# Shaping a minibinder against a MarR family regulator

We begin with a minibinder of 68 residues, resting against a largely helical surface of its target, a MarR family transcriptional regulator. All the structures and binding outcomes we discuss are computed rather than measured.

Here is the target: MHPLGQPPRHEAIDRKPSNTKPIGYWLNRTDKALTRYMNAMLAEFGLTRTAWQVLNVVKEAPQAADAEVLATLTANATVATLTAAIETVIADGWAGRPEPGRLTLTEHGRTRLANVAERIHAFRELSTAGITHDEYRTAVTVLERMTHNLENEAGL

And here is the starting design: EKIRLTPDELRAFRDLSRYNPRFFRKYLGVDPSDPAALSAEALRLTPDQLELFRRYYRVKEQILGYSR

The binder's first helix brings R18 to target E151 and Y19 to target A75 and N76. The next loop and second helix cover target A71, while the third helix lies along target Q53, V57, E60 and T72. Each variant is built on the best design so far, the template, and compared with it.

## Charged edges and the loop after the first helix

Our first variant combines D15Y and R58Y, and the modelled interface deteriorates sharply. Binder D15 sits near the similarly charged target E144, while binder R58 forms a salt bridge with target E60. Losing that bridge may outweigh any relief from repulsion, but the variant has no reliable placement to inspect.

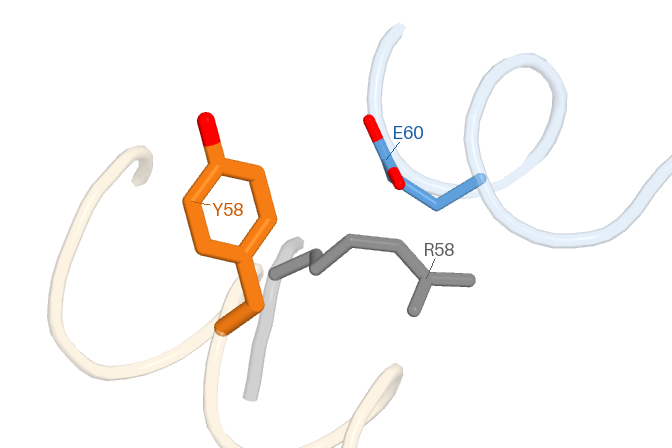
R58Y beside target E60, with the old side chain in gray, the new one in orange and the target in blue. Here and below, any dashes link polar atoms that lie close in one sampled model; the description keeps to bonds found in a majority of the models.

Next, F23Y with I63W scores below the template. The tyrosine keeps the phenylalanine's contact with target A71 and adds T72. The tryptophan trades target Q53 for R49 and W52, so it may be too bulky to sit where isoleucine does.

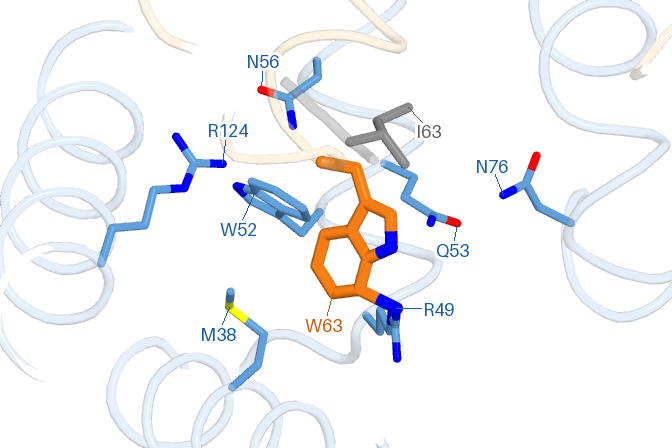
I63W among target residues including R49, W52 and Q53.

Pairing N20H with S67V is predicted to be strongly deleterious. Binder N20 hydrogen-bonds to the backbone of target A71 and leans on A75, whereas binder S67 has no lasting partner. That makes the asparagine the likelier loss, although the new arrangement is uncertain.

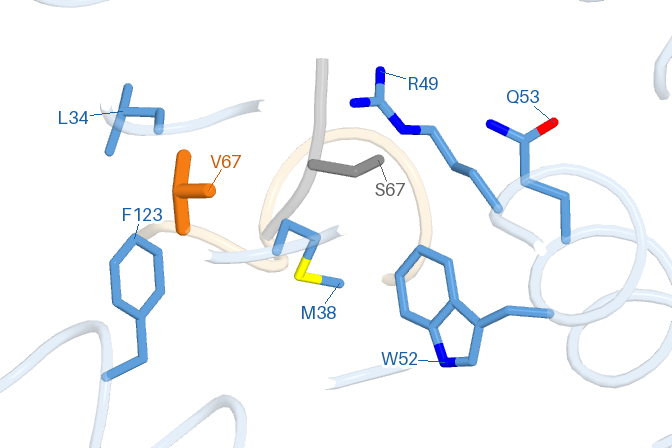
S67V, overlaid on the template's pose, near target M38, R49 and W52.

With N20W and R68Y, the variant scores far below the template. Binder R68 has no steady contact to lose, and again the binder cannot be placed reliably. This variant and the previous one both remove N20, which suggests that a small amide suits this approach to the target's backbone.

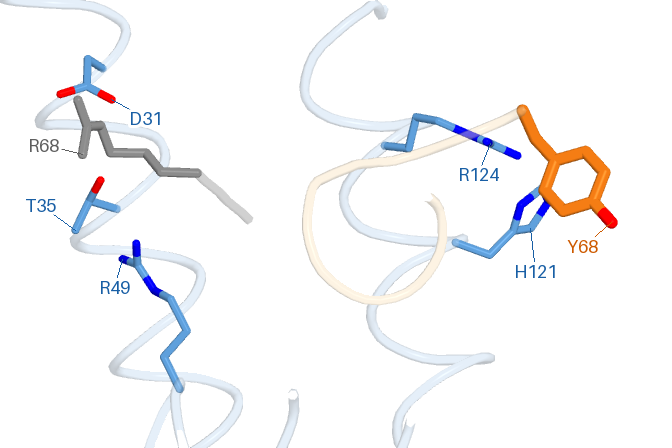
R68Y, overlaid on the template's pose, near target D31, T35 and R49.

R55P together with Y66A is predicted to destabilize the complex severely. Binder R55 lies against target E60 and A61 and pairs with target E68, while binder Y66 only grazes target R124. No clear binding mode emerges. Proline removes the charge and may also distort the third helix.

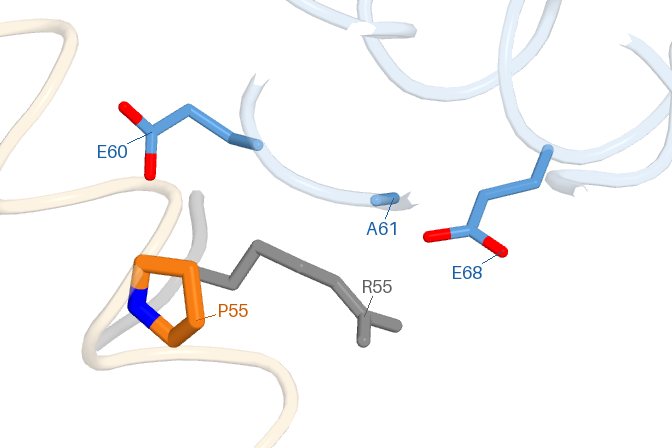
R55P, overlaid on the template's pose, with target E60, A61 and E68.

When we make R18N and S67Q, the modelled interface deteriorates. Binder R18 forms a salt bridge with target E151 and a hydrogen bond to the backbone of target L156, but the shorter, neutral asparagine hardly reaches E151. Binder position 67 stays unengaged, so the arginine probably matters more.

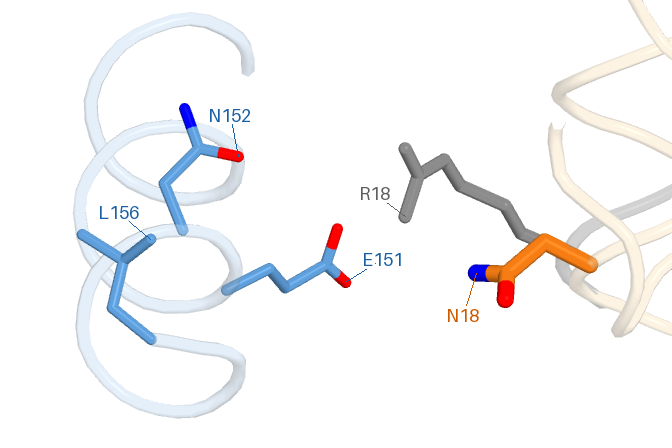
R18N with target E151, N152 and L156.

## The third helix and target T72 to N76

Still working from the starting design, we try Y56Q and K60M, and the modelled interface improves. The tyrosine rests on target T72, and its replacement hydrogen-bonds to that residue's backbone. Methionine gives up the lysine's hydrogen bonds to target T72 and N76 and packs against T72 instead. The two positions effectively swap polar and packing roles, so we cannot credit either alone. This variant becomes the template.

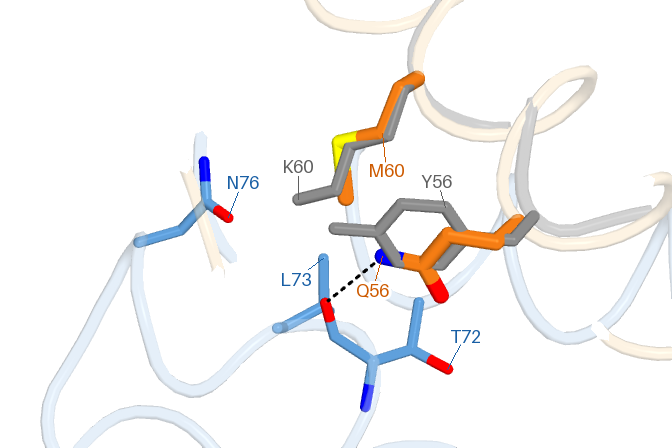
Y56Q and K60M with target T72, L73 and N76.

Q56V with Q62D scores far below this template. Valine cannot make the glutamine's hydrogen bond to target T72, and aspartate puts a charge where binder Q62 brushes target W52, N56, K59 and R124. Both also favor helices less than glutamine does, but without a dependable placement the cause stays open.

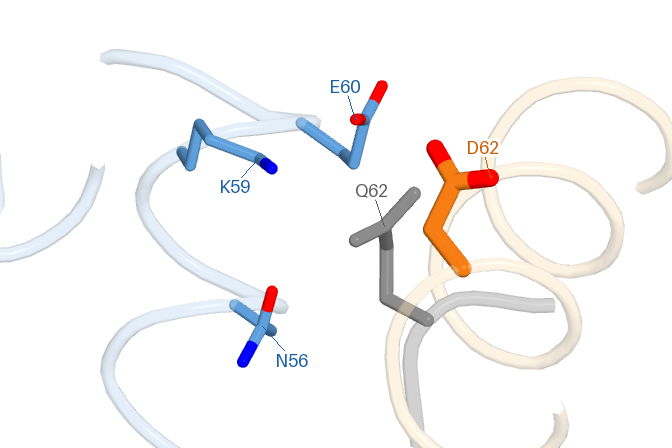
Q62D, overlaid on the template's pose, with target N56, K59 and E60.

The combination of R18M and I63N is predicted to be deleterious. Methionine loses the arginine's polar links to target E151 and L156. Asparagine stays against target Q53 and adds a hydrogen bond to target N56, while binder M60 leaves target T72. New hydrogen bonds from binder Q62 and G65 apparently do not compensate.

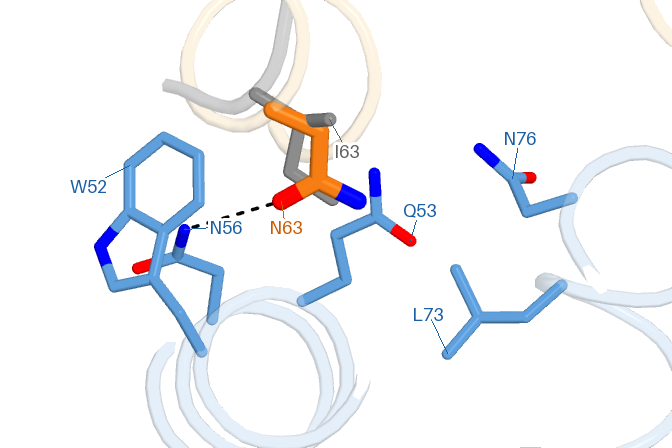
I63N with target residues including W52, Q53 and N56.

With Y19L and M60V, the modelled interface deteriorates. Binder Y19 covers target A75 and N76 and hydrogen-bonds to the latter, whereas leucine merely skims A75. Valine loses the methionine's contact with target T72. Both replacements seem too short to reach their partners well.

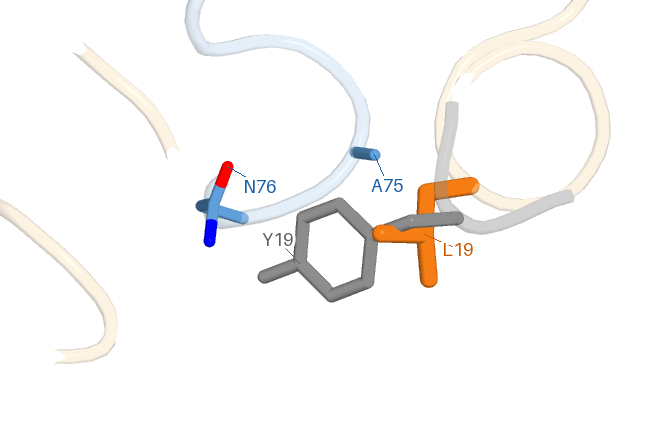
Y19L beside target A75 and N76.

Now take M60Y and I63K, which are predicted to destabilize the complex greatly. In the template, these positions offer nonpolar surfaces to target T72 and Q53, respectively. A rigid ring may crowd the site, or a charge may be costly to bury, but the structure is too uncertain to tell.

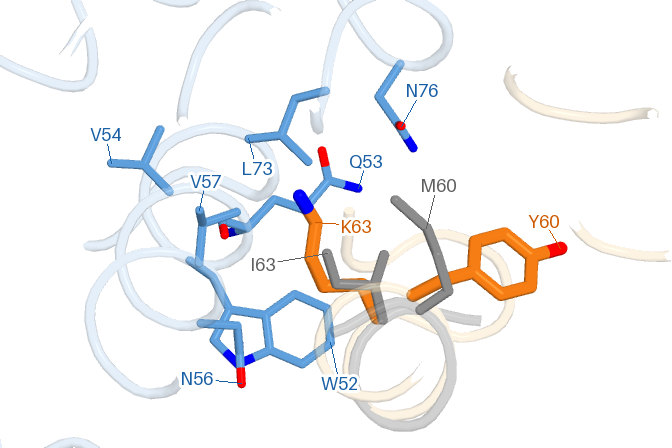
M60Y and I63K, overlaid on the template's pose, near target Q53, V57, L73 and N76.

## Around target W52, N56 and E60

The variant carrying I63F and R68Q scores below the template. Phenylalanine spreads beyond target Q53 onto W52, N56 and L73, and the glutamine just brushes target Y136. Meanwhile, binder F23 and M60 both lose their packing on target T72. The larger ring may gain its contacts at the expense of the fit elsewhere.

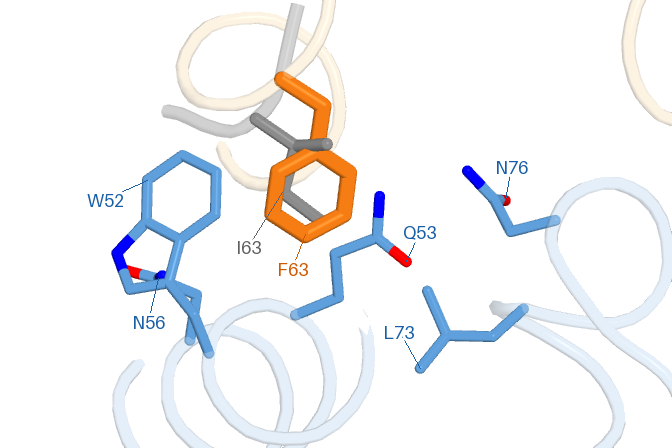
I63F among target W52, Q53, N56, L73 and N76.

L28F with Q62F is predicted to be beneficial. Binder position 28 has no stable target contact before or after. At binder position 62, a loosely touching glutamine gives way to a ring seated against target W52, N56, A117 and I120. Covering this largely nonpolar patch plausibly explains the gain, though L28F could act through the fold. Binder Q56 and V59 gain packing, while Y27, R58 and M60 lose some. We carry both replacements forward.

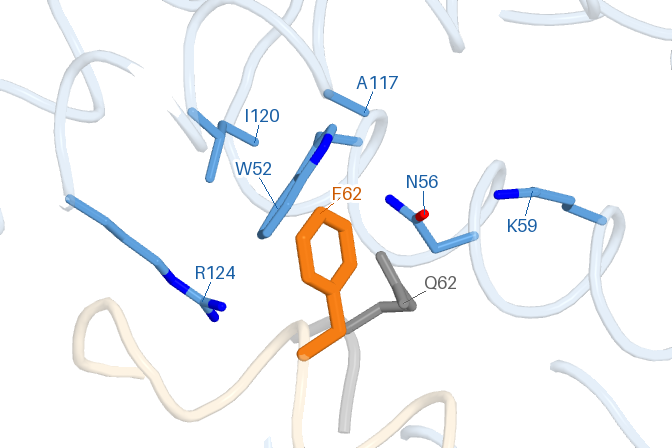
Q62F with target residues including W52, N56, A117 and I120.

Introducing F62S and I63Q is predicted to destabilize the complex. Serine only skims the surface and no longer reaches target A117 or I120. Glutamine preserves the isoleucine's contacts with target W52, Q53 and N56 and adds a hydrogen bond to the Q53 backbone. The cost may lie in lost nonpolar surface at either position.

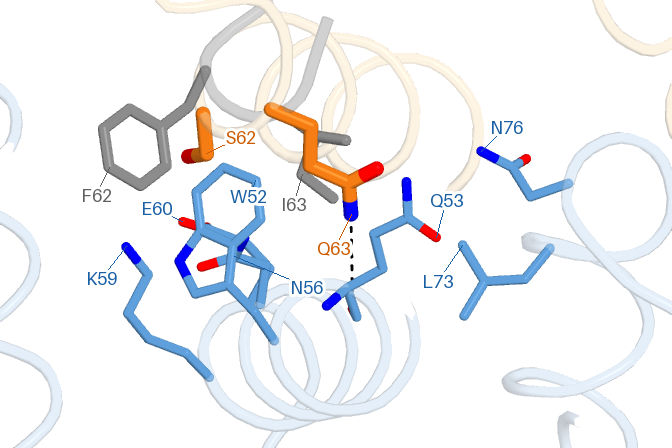
F62S and I63Q near target W52, Q53, N56 and E60.

For R55S with Y66S, the modelled interface deteriorates drastically. Binder Y66 has no steady partner in this template, but R55 still bridges to target E68. The variant finds no convincing placement, echoing the proline result and suggesting that the arginine's reach and charge matter.

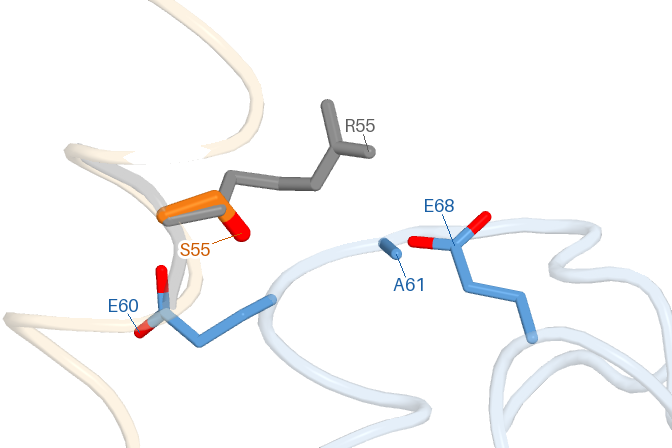
R55S, overlaid on the template's pose, with target E60, A61 and E68.

Q56Y and F62D together are predicted to be neutral, so the template stays. Tyrosine retains packing on target T72 but loses the hydrogen bond. Aspartate exchanges the ring's packing for a salt bridge with target K59, despite the like charge of target E60 nearby. These changes may offset one another, so a ring at binder position 62 does not appear essential.

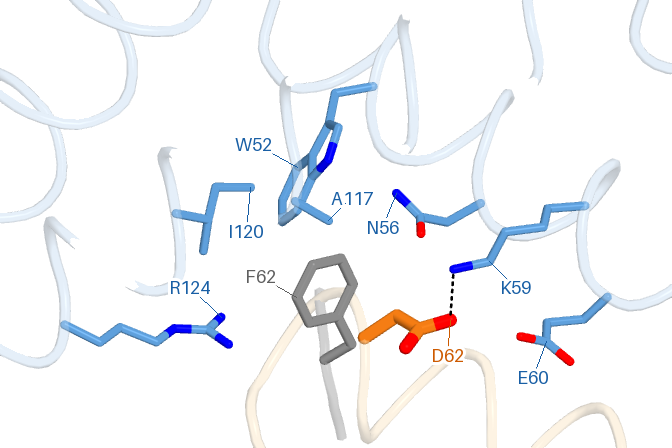
F62D with target residues including W52, K59, E60 and I120.

## The contact face and its surroundings

Y19R paired with V59M scores far below the template. Binder Y19 engages target A75 and N76, and binder V59 fits against target N56, V57 and E60. Losing the ring or lengthening the compact valine could spoil that fit, but we have no trustworthy structure to separate these effects.

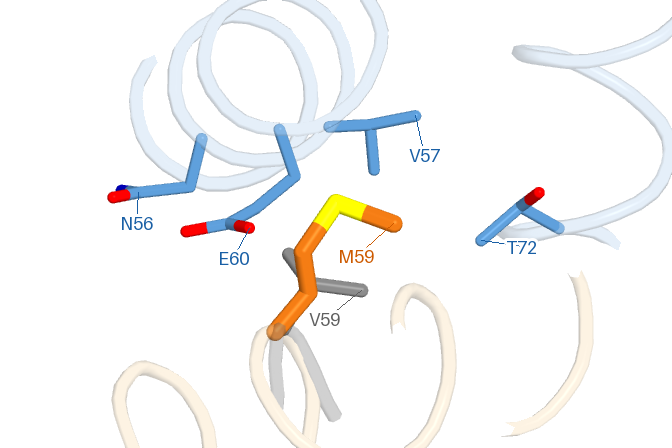
V59M, overlaid on the template's pose, with target N56, V57, E60 and T72.

K26E with Y57R is predicted to stabilize the complex, and this variant becomes the template. Neither position holds a steady contact with the target, before or after. Elsewhere, binder Y27 regains target A71, and binder Q56 loses its packing on target T72. The contacts do not explain the gain, though an effect within the binder is possible.

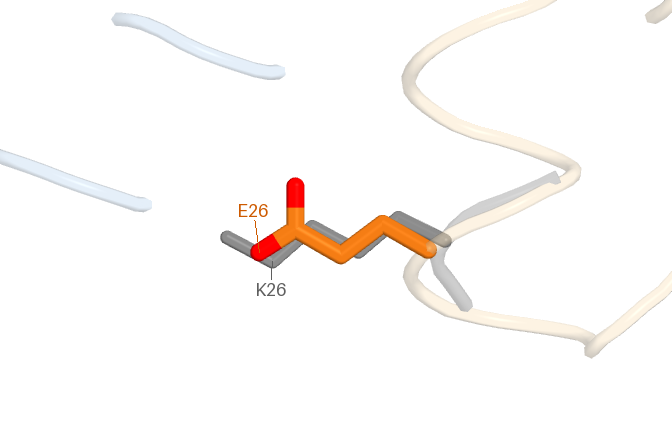
K26E, with no target residue close enough to be drawn.

## The whole interface

That last template is our best design. It carries K26E, L28F, Y56Q, Y57R, K60M and Q62F, scores far above the start, and has a confidently predicted interface.

Its sequence is: EKIRLTPDELRAFRDLSRYNPRFFREYFGVDPSDPAALSAEALRLTPDQLELFRRQRRVMEFILGYSR

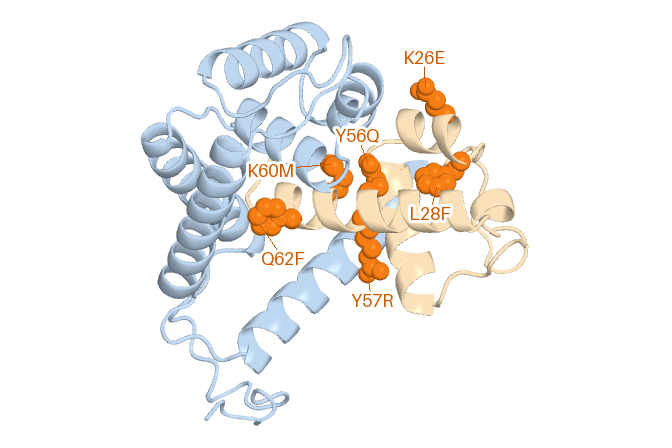
The final complex, with the target in pale blue, the binder in pale orange and side chains that differ from the start as orange spheres.

So what does this target want? Because the replacements come in pairs, our reading of each position is an inference. The predictions favor long, positive side chains facing the target's glutamates: binder R11, R18, R55 and R58 pair with target E144, E151, E68 and E60, respectively. Along target A71 to N76, they favor the binder's aromatic Y19, F23 and Y27, with the small amide of N20 bonding to the backbone. Binder Q56 supplies a hydrogen bond to target T72, although tyrosine is tolerated there alongside F62D.

Around target W52 to V57, the favored binder residues are nonpolar: compact V59, branched I63 and the ring of F62. In the final model the binder's tail also joins in, with Y66 against target M38, W52, I120 and F123, and binder S67 hydrogen-bonding to target D31 and T35.

The predictions argue against removing the binder's R18, R55 or R58, enlarging N20, giving up the ring of Y19, or making I63 aromatic or polar, even when a replacement adds contacts of its own.